Side chains at a minibinder interface with a Roadblock/LAMTOR2 protein

The binder covers a stretch of beta sheet, one side of a helix and the adjoining loops on its target, a Roadblock/LAMTOR2 domain-containing protein from Burkholderiaceae. All structures and binding effects here come from computation and would have to be checked by experiment.

Target: MTFANTSMNGSREPVPESLQTLVEYLELSLDRAASVVMTRHTNDVCTVYLGDPAGLIEEMKKLGTIAIPLANEMLELTRSGVNEMEIGGQAYRFVRTFTQVEDAAAVVFSAA

Starting binder, 79 residues: MSEREREKIKERIKKAEKLVKLLEKNPKYSLYAEGLKIIMKSDEEEFKKEMEKFIKDLKRDGIDPKILSKIEKLYKELQ

A model of the two together, with the target as the first chain:
Amino acid sequence: MTFANTSMNGSREPVPESLQTLVEYLELSLDRAASVVMTRHTNDVCTVYLGDPAGLIEEMKKLGTIAIPLANEMLELTRSGVNEMEIGGQAYRFVRTFTQVEDAAAVVFSAA
Amino acid sequence: MSEREREKIKERIKKAEKLVKLLEKNPKYSLYAEGLKIIMKSDEEEFKKEMEKFIKDLKRDGIDPKILSKIEKLYKELQ
């Protein structure tokens, strides 16, 4: 068996912007014992919140927006369920799920 | 990936196209569309695993039953 080290992104390649962005949100979520909730209200951006995905959006903290191509890359580089990966030399473990928040599709990233 | 697997993936993408386009039209559902597009590109083993988990999670969370029904119907047609 040969080892595969895709978590180091080819050793000399930079970390994709989408994963850098996800890491920033995940680190904020750890500080608050909350989940990262990404949803889309417009054609132009996804909106990212910190909070309880079972709660109301008005009770979550809005962190900002990300462009649709960046959100899509974030989804392509992660898996449903448990993700274990090394990003920028740090190990991260999180769970990605699809869900619904106030009648809209959402993606939740929860640090494990 | 074998030629047969590439052909099966192309068939899945084609069969999913109508539902994906329907979901993409409304920002409210567009993340489901992106999820489906990613799943359709998976190899056979990952496709079944990912699709079943996608559906299970959406059922658990009680999403719009009309949307869930369309997703379940697509999966049945792809089996």

The binder's second helix lies against target strand residues M38 to R40 and A105 to V107, and target helix residues N72, L75 and E76. Its third helix covers target S80, F98 and T99. Each round mutates the binder and compares it with the reference, the best design so far.

Round 1. Problem: What does L31M do in the second helix?

Solution: Predicted stability is about the same, so leucine stays. Methionine keeps the contacts with target T39 and A105 to V107 and trades M38 for C46, suggesting that a similarly sized hydrophobic side chain can serve here.

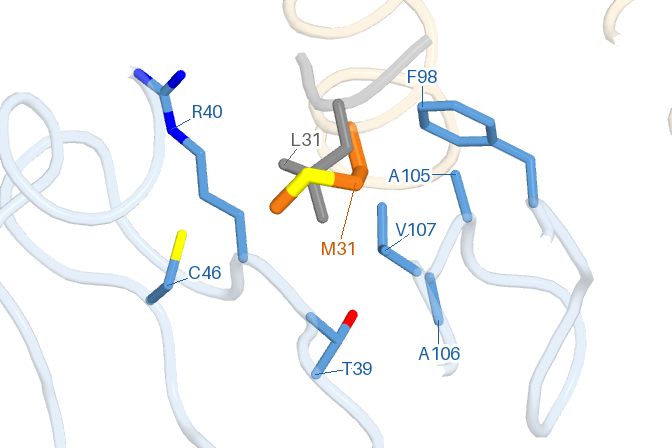
L31M near target T39, C46 and A105 to V107, with the old side chain gray, the new one orange and target residues blue. These views use one predicted model apiece and draw its polar contacts as dashes; the text goes by what most predictions agree on, which may be fewer bonds.

Round 2. Problem: What follows from D64K, a charge reversal in a loop?

Solution: It is predicted to be neutral and is not kept. Either side chain only grazes target Q100.

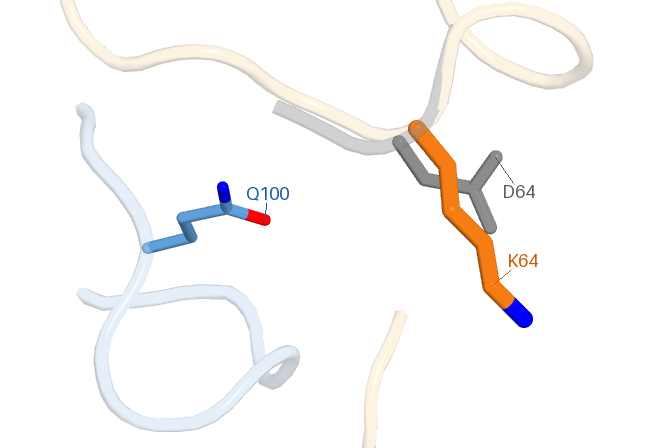
D64K beside target Q100.

Round 3. Problem: How does the second helix respond to I38F?

Solution: The mutation is predicted to destabilize the complex and is dropped. Isoleucine rests against target L75 and E76, and phenylalanine also reaches N72. The ring may fit this helix surface less well despite the added contact.

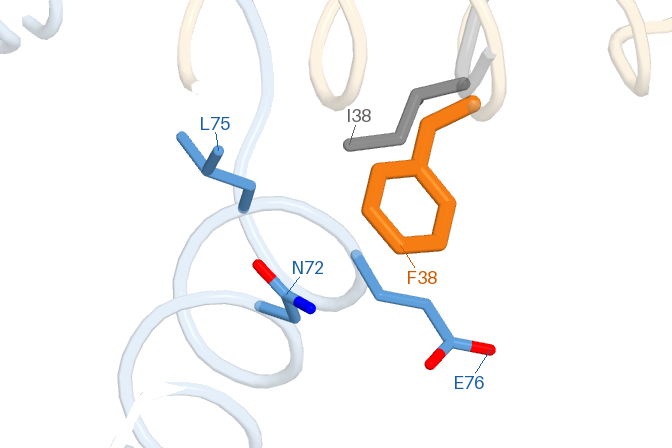
I38F with target N72, L75 and E76.

Round 4. Problem: What if L31E is paired with K53E in the third helix?

Solution: The pair is predicted to destabilize the complex and is discarded. No reliable bound arrangement emerges. Binder L31 sits on a largely nonpolar patch while K53 only brushes target S80 and G81, so L31E is the likelier cause, though this round cannot separate them.

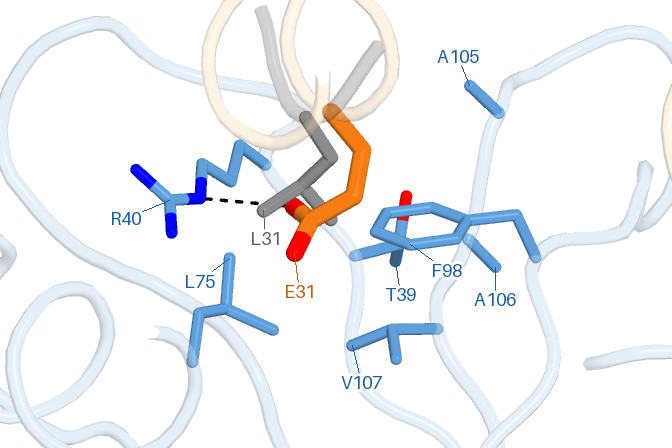
L31E with target T39, R40, F98 and A105 to V107.

Round 5. Problem: What does a charge do at position 38, as in I38E?

Solution: It is predicted to destabilize the complex, so isoleucine remains. The binder's placement becomes uncertain. Glutamate plausibly loses the hydrophobic contact with target L75 and repels target E76.

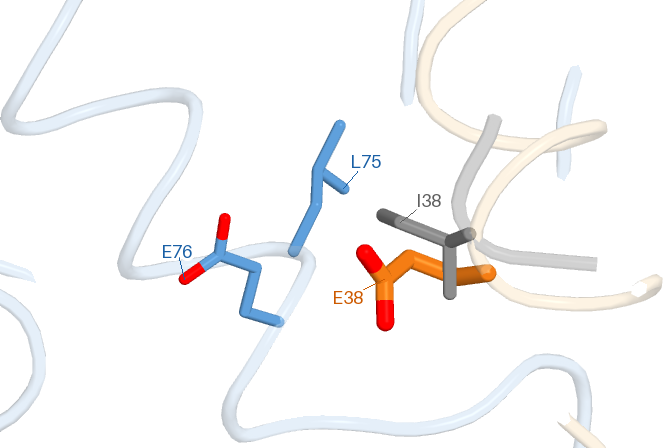
I38E with target L75 and E76.

Round 6. Problem: What about P27N, in the loop before the second helix?

Solution: Modelled stability barely moves, and proline stays. Asparagine retains proline's contact with target T42 and hydrogen bonds to the backbone of target H41, without net benefit.

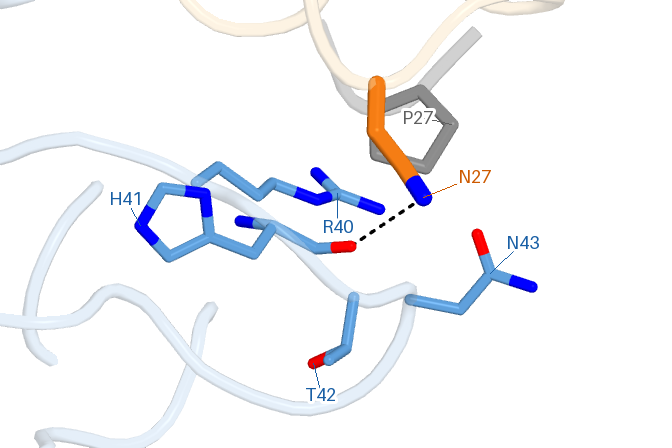
P27N beside target R40 to N43.

Round 7. Problem: How does K28E fare in the same loop?

Solution: The prediction is essentially unchanged, as is the reference. Glutamate exchanges contact with target D103 for a hydrogen bond to target H41. The backbone hydrogen bond to target A105 persists, which may explain the tolerance.

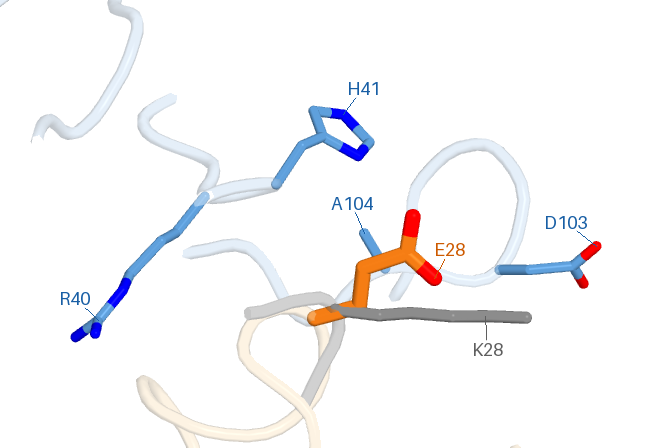
K28E with target R40, H41, D103 and A104.

Round 8. Problem: What does S42R do in the loop after the second helix?

Solution: It is predicted to stabilize the complex greatly and becomes the reference. Serine has no steady partner, whereas arginine hydrogen bonds to the backbone of target L75, E76 and T78. It probably caps carbonyls exposed at the helix end, outweighing the nearby positive charges of target R79 and R96. Binder E50 also gains a salt bridge to target R79.

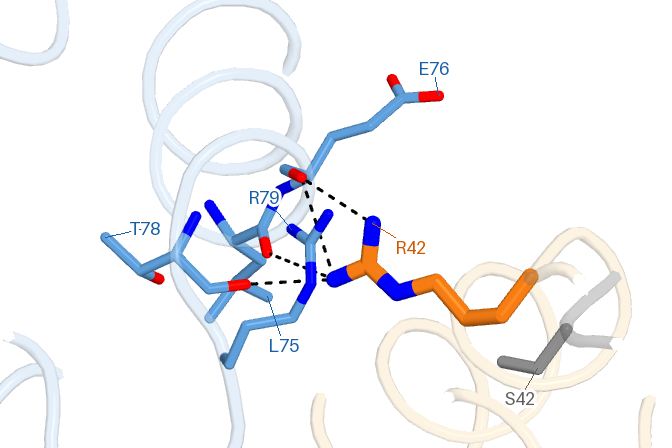
S42R with target L75, E76, T78 and R79.

Round 9. Problem: What does L31E do on its own?

Solution: It is predicted to destabilize the complex severely and is rejected. Glutamate forms a salt bridge with target R40 but loses leucine's contacts with target M38 and T39. Burying a charge against target A105 to V107 likely costs more than the bridge returns.

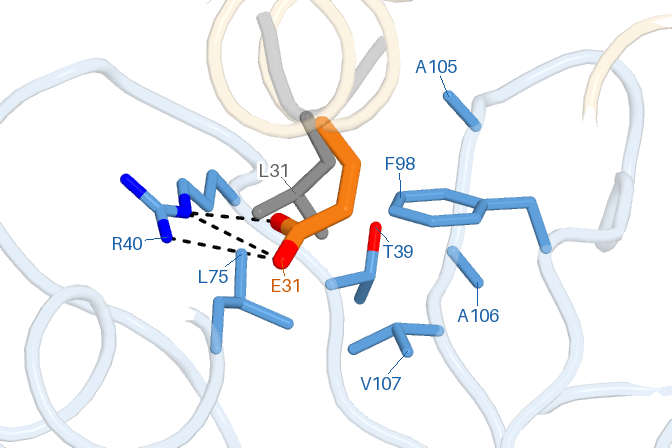
L31E among target T39, R40, L75, F98 and A105 to V107.

Round 10. Problem: What comes of S30G, early in the second helix?

Solution: The mutation is predicted to stabilize the complex and is carried forward. Serine leans on target R40, which glycine hardly reaches, and binder P27 regains contact with target T42. Removing the side chain may let the neighboring loop settle.

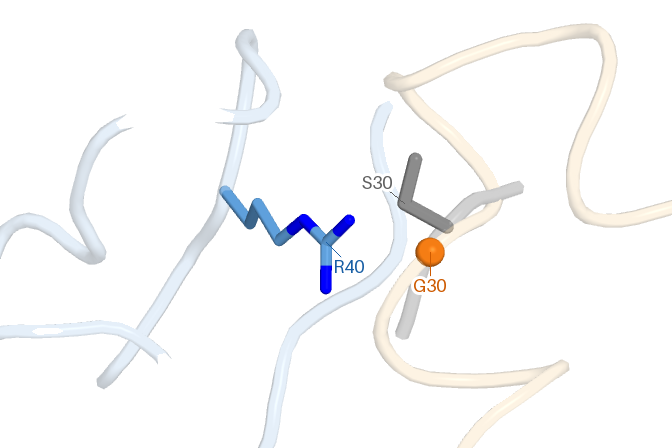
S30G beside target R40.

Round 11. Problem: What is the effect of K49R in the third helix?

Solution: Computed stability holds level, so lysine stays. Neither side chain makes lasting contact with the target.

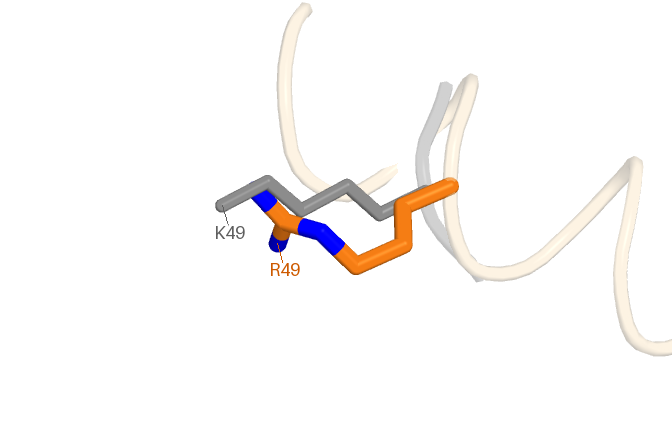
K49R, with no target residue close enough to draw.

Round 12. Problem: How do L31Y and E50R fare together?

Solution: They are predicted to destabilize the complex sharply and are dropped. The binder cannot be placed reliably. E50R replaces the salt-bridge partner of target R79 and R96 with a like charge, while L31Y brings a hydroxyl to the nonpolar patch. Either or both could be responsible.

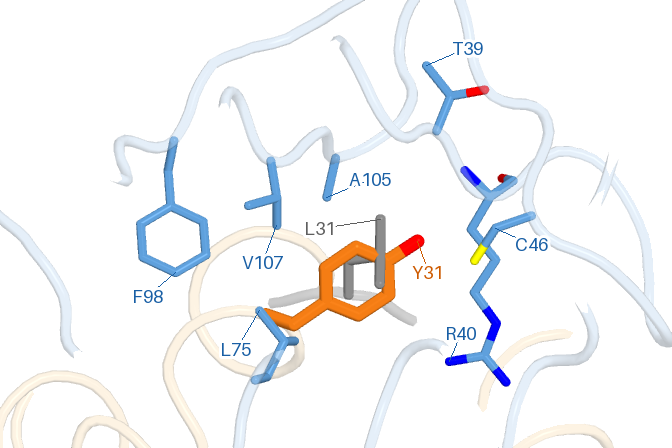
L31Y with target T39, R40, C46, L75 and V107.

Round 13. Problem: What happens with L31F?

Solution: The complex is predicted to be about as stable, and leucine is retained. Phenylalanine keeps leucine's contacts and adds target C46, A71 and L75, while binder E34 loses its hydrogen bond to target N72. The patch seems to accept a nonpolar ring without rewarding it.

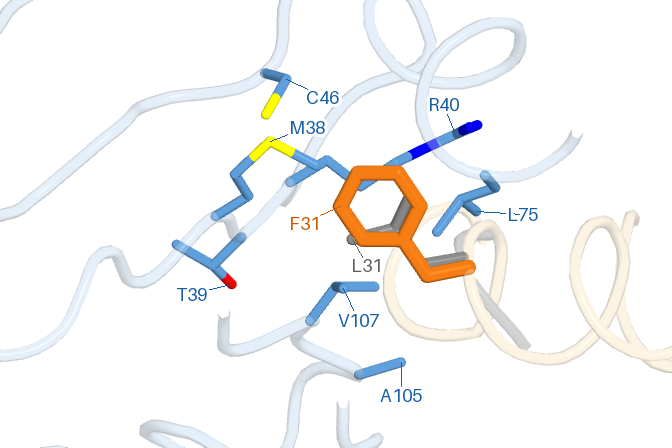
L31F with target M38 to R40, C46, L75 and V107.

Round 14. Problem: What does K53R change?

Solution: It makes no appreciable predicted difference and is set aside. Both long, positive side chains lie against target S80.

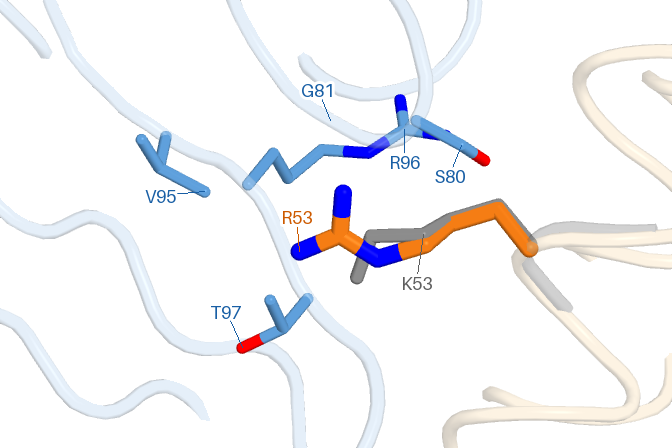
K53R near target S80, G81 and V95 to T97.

Round 15. Problem: How does L31V compare with the reference?

Solution: Valine is predicted to destabilize the complex and is not adopted. It picks up target F98 but loses M38 and R40, and binder D57 loses its hold on target F98. Valine may be too short for a space that leucine, methionine and phenylalanine can fill.

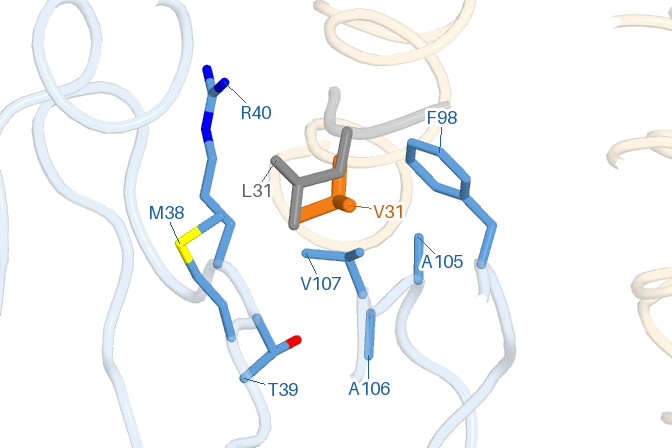
L31V with target M38 to R40, F98 and A105 to V107.

Round 16. Problem: What does D57N do in the third helix?

Solution: It is predicted to destabilize the complex, so aspartate stays. Asparagine still touches target T97 but loses contact with target F98, including the hydrogen bond to its backbone. The carboxylate is probably the better acceptor there.

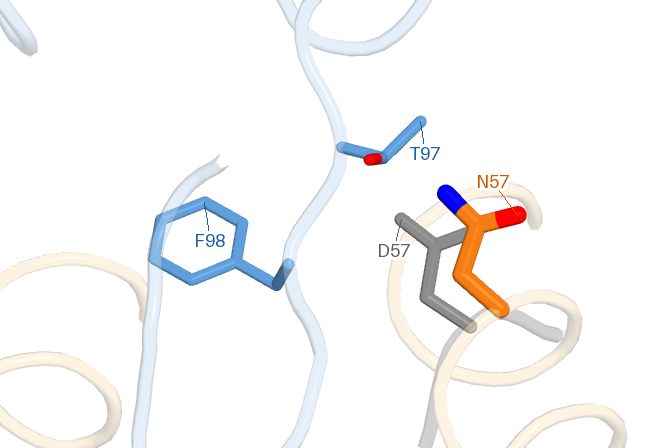
D57N beside target T97 and F98.

Round 17. Problem: What results from combining K28Y and Y32L?

Solution: Predicted stability is much the same, and neither is kept. Binder Y28 adds contact with target H41 and preserves the backbone bond to target A105. Binder L32 still meets A105 but lacks tyrosine's hydrogen bond to the backbone of target T99. Gains and losses may cancel.

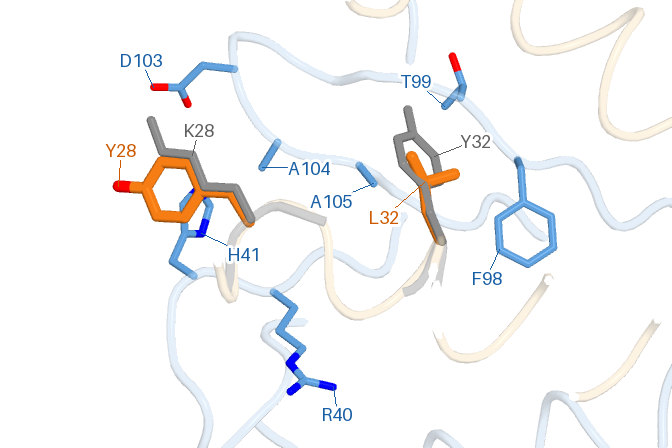
K28Y and Y32L with target H41, T99 and D103 to A105.

Round 18. Problem: What do K53M and D61F do together in the third helix?

Solution: The pair is predicted to stabilize the complex and enters the reference. Methionine extends lysine's contact with target S80 to G81. Phenylalanine gives up aspartate's hydrogen bond to target T99 but spreads across F98, T99 and Q100. Broader nonpolar coverage may explain the gain, though neither mutation can be credited alone.

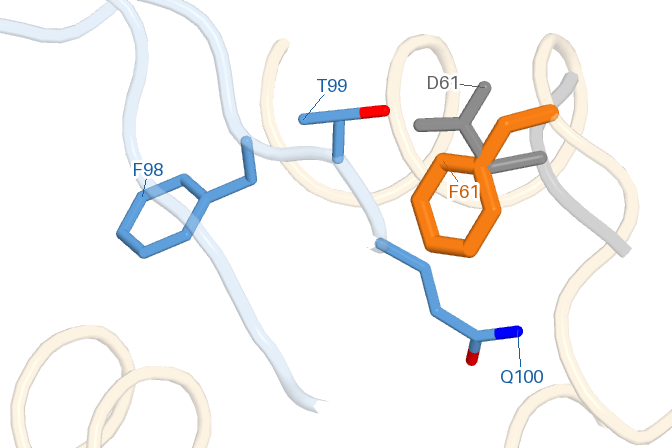
D61F with target F98, T99 and Q100.

Round 19. Problem: What about R12L in the first helix together with P27G?

Solution: They are predicted to destabilize the complex, and the reference stands. Binder position 12 has no steady target contact either way. Proline rests on target T42 and N43, which glycine merely skims. A looser loop is a plausible cause, but R12L may also contribute.

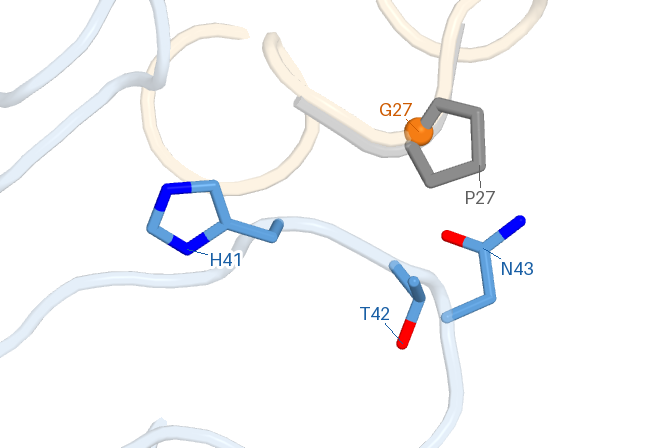
P27G beside target H41, T42 and N43.

The best design is the reference from round 18. It carries S30G, S42R, K53M and D61F, and is predicted to form a far more stable complex than the start, with a confidently modelled interface.

Final binder: MSEREREKIKERIKKAEKLVKLLEKNPKYGLYAEGLKIIMKRDEEEFKKEMEMFIKDLKRFGIDPKILSKIEKLYKELQ

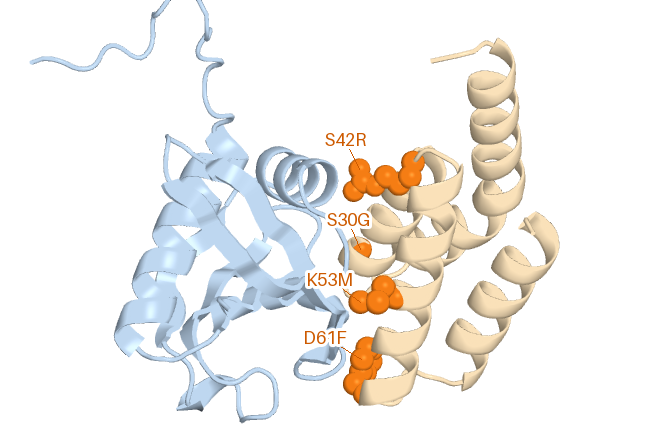
The final complex, with the target pale blue, the binder pale orange and side chains that differ from the start as orange spheres.

The predictions favor hydrophobic anchors on the binder's second helix: leucine, methionine or phenylalanine at 31 against the target sheet, and isoleucine at 38 against target L75. Around them they favor arginine at binder position 42 for the backbone at the target helix end, and aspartate at 57 for the backbone of target F98. Binder E50 complements target R79 and R96, and binder F54 covers target F98. Glycine is preferred over serine at binder position 30, and M53 with F61 is favored as a pair.

The predictions argue against glutamate at binder positions 31 or 38, valine at 31, phenylalanine at 38 and asparagine at 57. Arginine at 50 and glycine at 27 also look risky, although each appears only alongside another mutation.